A nanobody and its mutants against a Chloroflexota response regulator

The starting design is a 116-residue nanobody that sits against a helix and a neighbouring strand of its target, a putative two-component response regulator from Chloroflexota. Every structure and every change in binding described here is a computational prediction, unconfirmed by measurement.

Target sequence: MRVLLADDQPALRSAVRFLLEQEPDLSIVGEVGDVAGLMERVAALHPDLLLLDWELPGLNAVRSARHVINSLYAECPDLHIIVLSGRPEAGLLALAVGADSFVSKADPPERLLAALRRVKLKSR

Starting binder: QLQLVESGGGLVQAGGSLRLSCTASGSTVEMGWFRQGPGKEREFVAVITLRSGSTFYVDSVKGRFTISRDNAKNTLYLQMNSLKSEDTAVYYCAAVKDYEDGYLYWGKGTRVTVSS

The two are predicted to dock like this:
Amino acid sequence: MRVLLADDQPALRSAVRFLLEQEPDLSIVGEVGDVAGLMERVAALHPDLLLLDWELPGLNAVRSARHVINSLYAECPDLHIIVLSGRPEAGLLALAVGADSFVSKADPPERLLAALRRVKLKSR
Amino acid sequence: QLQLVESGGGLVQAGGSLRLSCTASGSTVEMGWFRQGPGKEREFVAVITLRSGSTFYVDSVKGRFTISRDNAKNTLYLQMNSLKSEDTAVYYCAAVKDYEDGYLYWGKGTRVTVSS
């Protein structure tokens, strides 16, 4: 399963990379730090999964996030989008704008791993 | 299959108050309110999380609306004060049962009409 990371915090990207490297059959195929680069990376890499930070620069409003997510699915219809955030409103908002699932940054890392394994099972 | 039932909508004069309720048929991790005004897309109003009770509001309702929850009754509330004509909408309850499954459950809505 080919994973794209979209987060503007290098330390968080490194922590997620370390966590994902423990999973068989997962590879991180790219990283992007803002919305401006996100569409180009998705079009170039055609990942199976996007880990999308809700606080990514360029996701400034619910309407903007809806447009970004719709454009991502139009470009890559089989893309699975998991939104990550520590903000209390993000889960309901992310699902409302069309993301496939949400993982809280406040949860133990095992929650992200479980979400990734669920996506792997659906892809088989 | 989570069911959400809203109540408390009605006709109210500008400056007035209403309290909306939404009862969930089972447990949730997050609940919120959306609304759809005439000729408009459905828009976010407010959300509250189960874990922390943290709340978030759209700017146009801050200071006027209060979201709250009774976890024992699986019931969500929206206290709406200082109502304006632009608050006229069908108000929908929304809930997340499990973040990993990506399902957002919706109620059928309750109509709020604010007359001047």

Numbering runs sequentially along each chain, without an antibody scheme. Binder residues Phe34, Phe44, Val47, Val96 and Leu104 cover a nonpolar helical patch formed by target Leu92, Leu93, Leu95 and Ala96. Binder Glu30 hydrogen-bonds to the backbone of target Leu92, and binder Tyr99 rests against target Gly91 and Phe102. Binder Arg51, Glu100 and Asp101 form salt bridges with target Asp107, Arg111 and Arg118, respectively.

Each mutant is made from, and compared with, the best design so far, called the baseline. Residues belong to the binder unless marked as the target's.

1. Q: What is the expected effect of Val47→Lys on binding? A: Essentially none, so the baseline stays. Val47, at the start of CDR2, lies against target Glu89 and Leu92. Lysine keeps only the leucine contact and forms no salt bridge with the glutamate, while Thr49 and Ser54 lose touch with target Pro88. These lost contacts appear to matter little here.

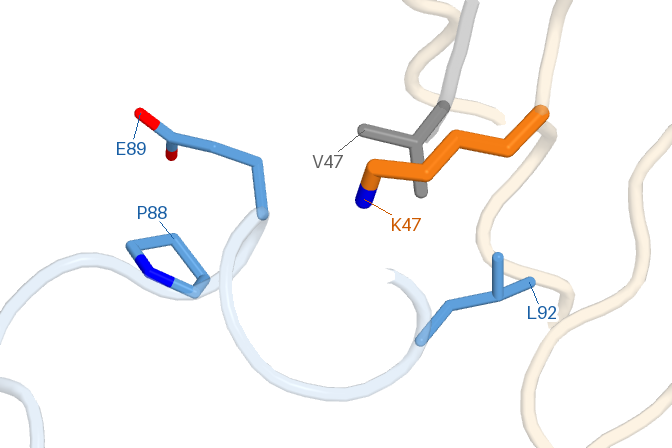
Val47→Lys near target Pro88, Glu89 and Leu92, with the old side chain gray, the new one orange and target residues blue. These views use one predicted model apiece and draw its polar contacts as dashes; the text follows the consensus of the predictions, so the two can differ.

2. Q: True or false: Leu104→Phe would boost predicted affinity. A: True, by a large margin, and this mutant becomes the baseline. Leu104, late in CDR3, touches target Leu95 and Ala96, and phenylalanine reaches target Leu92 as well. Trp106 also gains contact with target Ala96, and Asp101 a salt bridge with target Lys122. The broad ring probably covers the nonpolar helix face more fully.

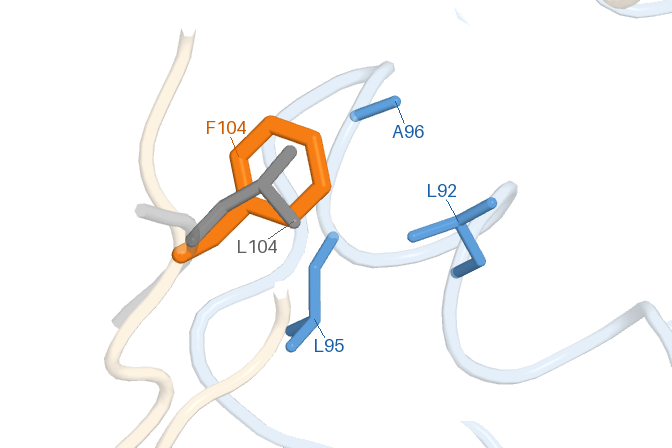
Leu104→Phe beside target Leu92, Leu95 and Ala96.

3. Q: Which way does predicted affinity move with Phe104→Met? A: Sharply downward, so Phe104 stays. The ring spans target Leu92, Leu95 and Ala96, whereas the methionine mutant cannot be placed reliably on the target. Since leucine also does much worse than phenylalanine, this position seems to need a flat, rigid shape as well as hydrophobicity.

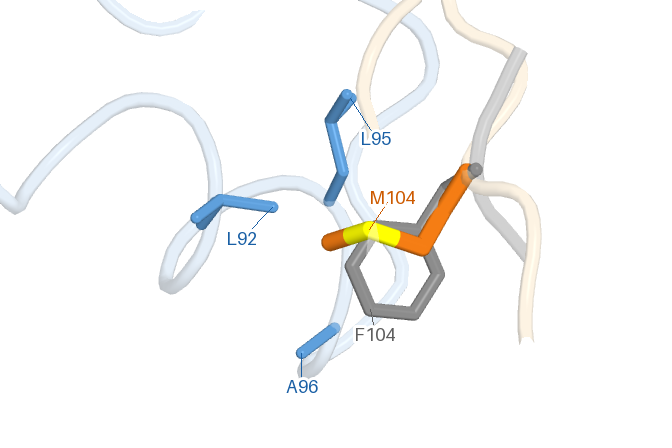
Phe104→Met with target Leu92, Leu95 and Ala96.

4. Q: Does Gly102→Val improve the modelled fit at the interface? A: No, predicted binding is far worse, and glycine is kept. Gly102 in CDR3 only grazes target Leu95, Asp100 and Ser101. With valine, no dependable binding arrangement emerges. A branched side chain may crowd this spot or prevent a backbone turn that glycine allows.

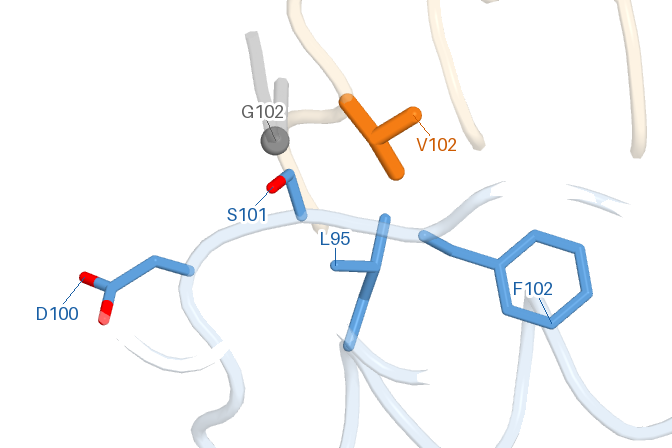
Gly102→Val laid onto the baseline pose, near target Leu95, Asp100 and Ser101.

5. Q: What effect is Glu30→Tyr expected to have on binding? A: A large loss, so the edit is dropped. In this baseline, Glu30 of CDR1 only brushes target Pro88 and Leu92, yet tyrosine leaves the binder's placement uncertain. Such light contacts do not explain the loss, though the ring may be too bulky.

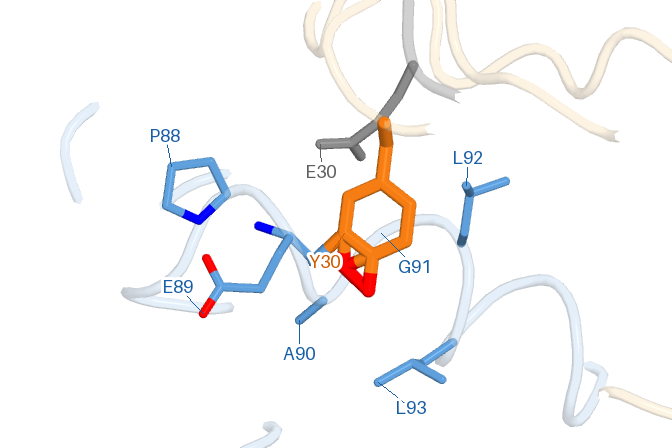
Glu30→Tyr alongside target residues Pro88 through Leu93.

6. Q: True or false: Asp101→Thr would raise predicted affinity. A: False; it falls steeply, and the baseline stands. Asp101 in CDR3 pairs with target Arg118 and Lys122, while the threonine mutant has no convincing bound position. Lost charge could contribute, as could branching close to the loop's backbone; this mutant cannot separate the two.

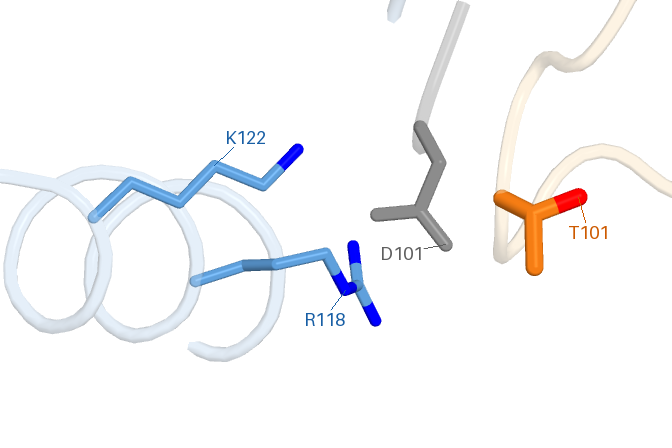
Asp101→Thr with target Arg118 and Lys122.

7. Q: In which direction does Tyr99→Arg move computed affinity? A: Far downward, so Tyr99 remains. This CDR3 tyrosine lies against target Gly91 and Phe102 and shares a backbone hydrogen bond with the latter. Arginine still touches target Phe102 but loses the other interactions, and Asp101 loses its bridge to target Lys122. The ring probably helps seat the loop against the target strand.

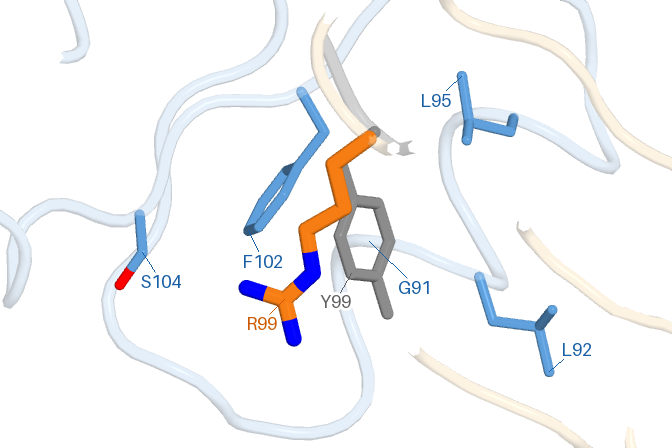
Tyr99→Arg near target Gly91, Leu95 and Phe102.

8. Q: Does Glu100→Gln improve complementarity with the target? A: No, predicted binding is about the same, and the baseline is retained. Glu100 in CDR3 forms salt bridges with target Arg111 and Arg118. Glutamine gives these up but still leans on target Arg118, and Gly102 gains a backbone hydrogen bond with target Asp100. Either that compensates or the bridges contribute little.

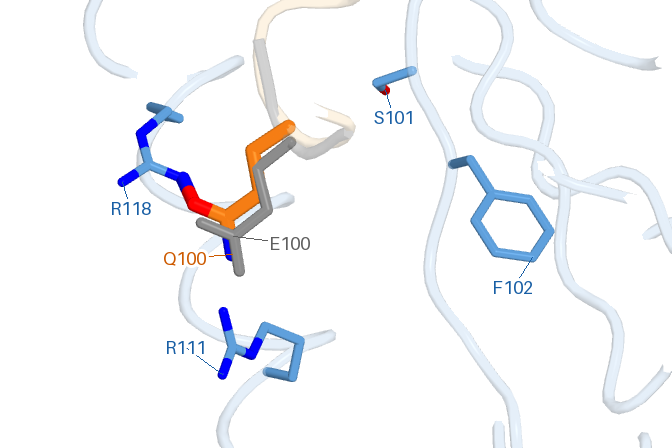
Glu100→Gln near target Arg111 and Arg118.

9. Q: How is Tyr99→Gln expected to affect binding? A: It is predicted to diminish it greatly and is discarded. Tyrosine's contacts with target Gly91 and Phe102 give way to a complex with no trustworthy arrangement. Together with the arginine result, this suggests that a flexible polar chain cannot stand in for the ring.

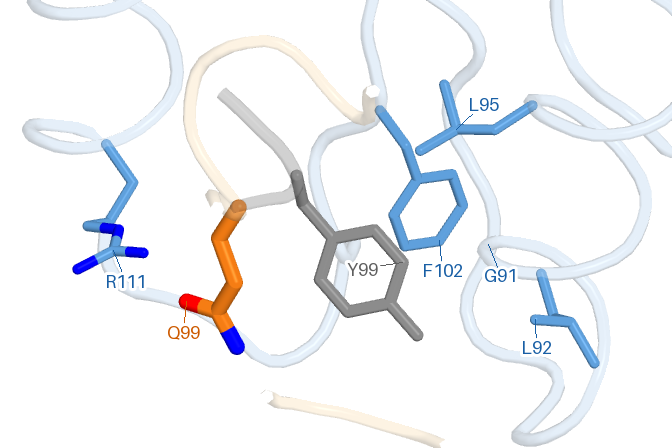
Tyr99→Gln overlaid on the baseline pose, with target Gly91, Leu95 and Phe102.

10. Q: True or false: Asp101→Trp would strengthen predicted binding. A: False; it becomes far weaker, and the baseline holds. Aspartate reaches target Arg118 and Lys122, but with tryptophan the binder finds no clear seat. Like threonine, tryptophan both removes charge and adds bulk, so either could be responsible.

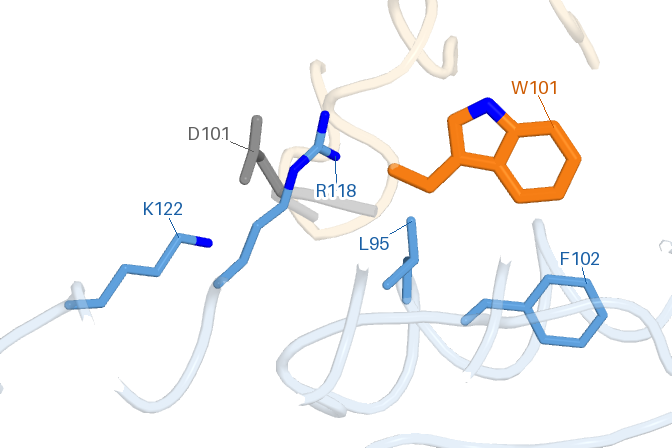
Asp101→Trp laid onto the baseline pose, near target Phe102, Arg118 and Lys122.

11. Q: Where does predicted affinity go with Val47→Thr? A: Upward, and Thr47 joins Phe104 in the baseline. Threonine touches target Glu89 and Leu92 just as valine does. The only new feature is Glu100 approaching the like-charged target Asp107, so the contacts do not explain the gain. Possibly a hydroxyl suits the neighbouring target glutamate while preserving valine's shape.

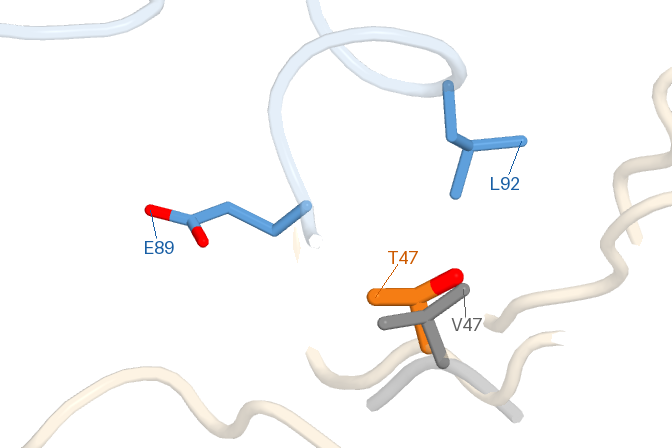
Val47→Thr beside target Glu89 and Leu92.

12. Q: Does Asp101→Ala improve the modelled interface? A: Yes, predicted binding improves, and Ala101 is carried forward. In the Thr47 baseline, Asp101 only skims target Asp100, Arg118 and Lys122, without its earlier salt bridges. Alanine lightly touches the first two. A small side chain may shed an underused charge without the bulk of threonine or tryptophan, although those were tried on a different baseline.

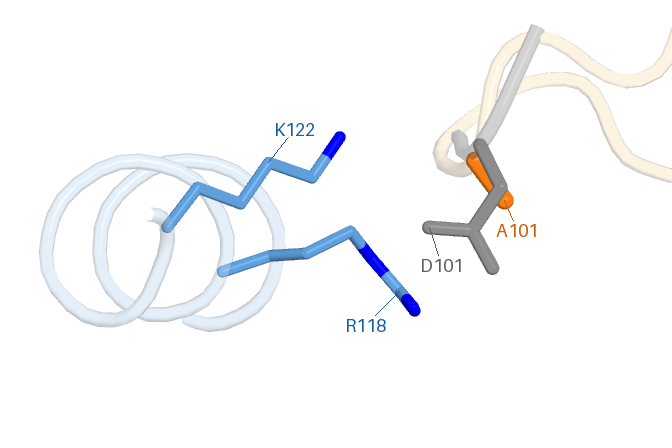
Asp101→Ala with target Arg118 and Lys122.

13. Q: What is the expected effect of Phe56→Tyr? A: Little or none, so Phe56 stays. Either ring, on the strand leaving CDR2, rests against target Glu89. The added hydroxyl makes no new interaction, which fits the level result.

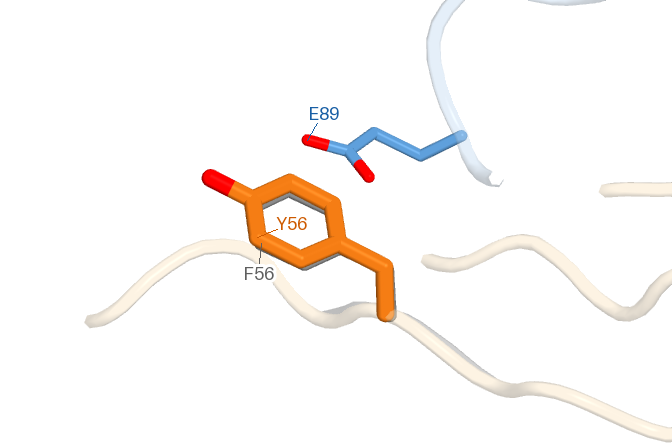
Phe56→Tyr beside target Glu89.

14. Q: True or false: Glu30→Tyr would boost predicted affinity with Thr47 and Ala101 in place. A: False; it again drops heavily, and Glu30 is kept. Here glutamate touches target Leu92 and hydrogen-bonds to its backbone, while tyrosine yields no credible docking. A loss on both baselines suggests a poor local fit.

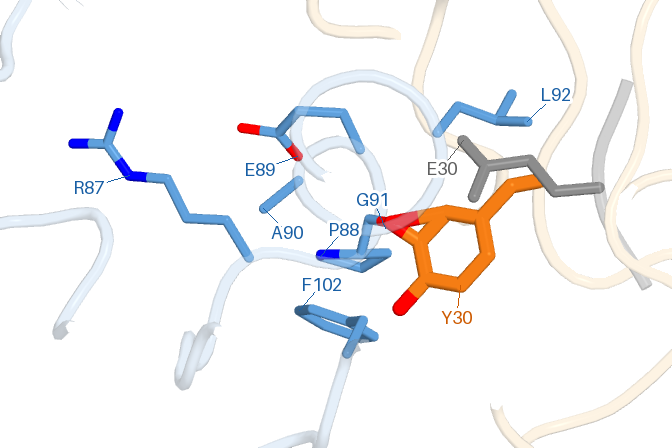
Glu30→Tyr near target residues Arg87 through Leu92.

15. Q: Which way does Glu30→His shift computed affinity? A: It stays about level, and the baseline is unchanged. Histidine preserves both the contact with target Leu92 and the hydrogen bond to its backbone, and also touches target Glu89. A negative charge therefore seems unnecessary if the side chain can still make that bond.

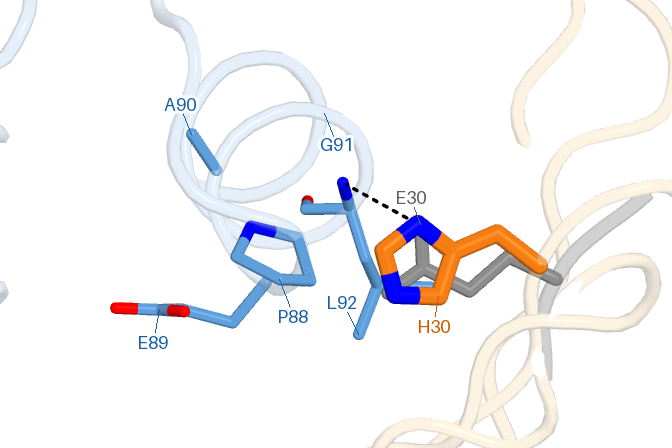
Glu30→His alongside target residues Pro88 through Leu92.

16. Q: Does Glu100→Gln improve complementarity on the present baseline? A: No, predicted binding is again about unchanged, so Glu100 remains. Glutamate now bridges to target Arg111 but sits near the like-charged target Asp107. Glutamine simply rests against that arginine. Removing an attraction and a repulsion together may roughly cancel out.

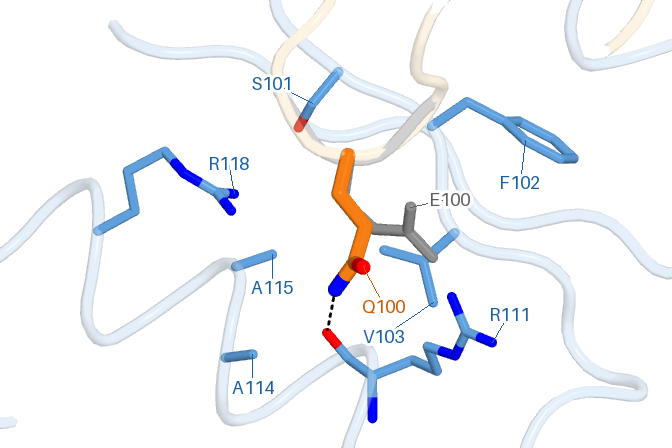
Glu100→Gln near target Phe102, Arg111 and Arg118.

17. Q: What is Glu30→Asn expected to do to binding? A: Weaken it greatly, so the edit is set aside. Glutamate reaches the backbone of target Leu92, whereas the asparagine mutant has no well-defined placement. Asparagine may be too short for the bond that glutamate and histidine make, and tyrosine too large.

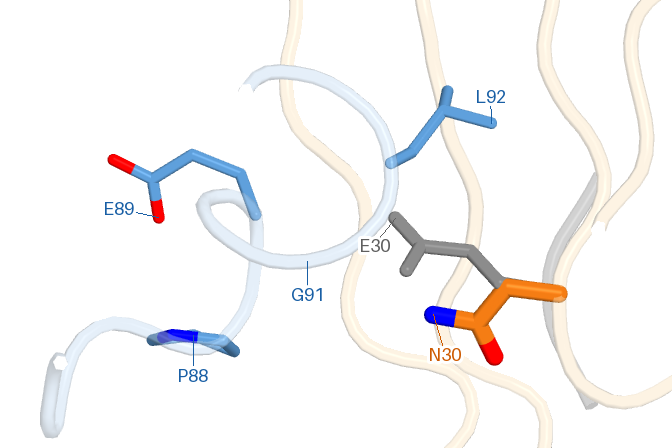
Glu30→Asn overlaid on the baseline pose, with target Pro88, Glu89, Gly91 and Leu92.

18. Q: True or false: Ala95→Lys would increase predicted affinity. A: False; it falls a long way, and Ala95 stays. Alanine, at the base of CDR3, scarcely meets target Leu92, and lysine makes no consistent target contact. Phe44 and Thr47 gain contacts along the helix, but Glu30's hydrogen bond and Phe34's contact with target Leu92 disappear, as does Glu41's salt bridge with target Arg66. The long, charged chain probably disturbs how its neighbours sit.

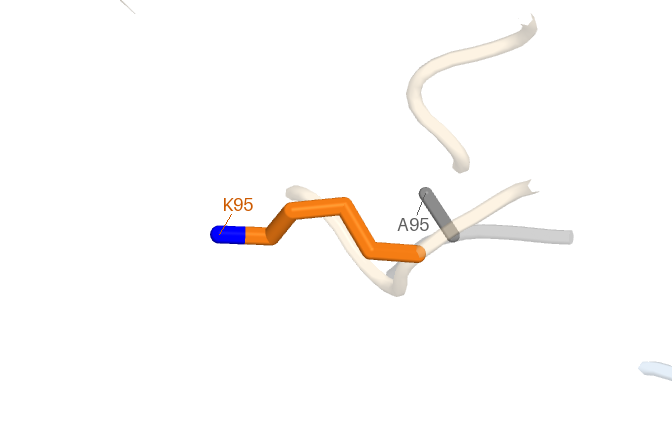
Ala95→Lys, with no target residue close enough to draw.

The best design overall carries Val47→Thr/Asp101→Ala/Leu104→Phe. It is predicted to bind far better than the start, and its interface is modelled with confidence.

Final binder: QLQLVESGGGLVQAGGSLRLSCTASGSTVEMGWFRQGPGKEREFVATITLRSGSTFYVDSVKGRFTISRDNAKNTLYLQMNSLKSEDTAVYYCAAVKDYEAGYFYWGKGTRVTVSS

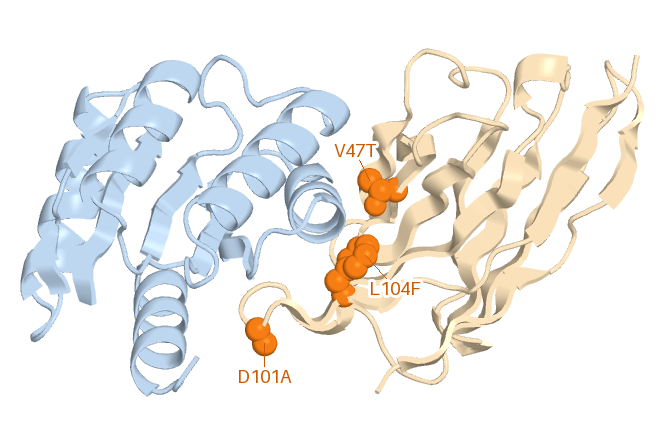
The whole final complex, with the target pale blue, the binder pale orange and side chains that differ from the start as orange spheres.

The predictions favor a binder that covers target Leu92, Leu93, Leu95 and Ala96 with nonpolar side chains. Phenylalanine at binder position 104 is strongly preferred to leucine or methionine, and Phe34, Phe44, Val96 and Trp106 complete the cover. They also favor Tyr99 against target Phe102, and glutamate or histidine at position 30 to reach the backbone of target Leu92.

Around these anchors, compact residues fare best: Thr47, Ala95, Gly102 and, with Thr47 present, Ala101. Position 56 accepts phenylalanine or tyrosine, and position 100 glutamate or glutamine. The predictions argue against tyrosine or asparagine at 30, lysine at 95, flexible polar chains at 99, and branched or bulky side chains at 101 and 102.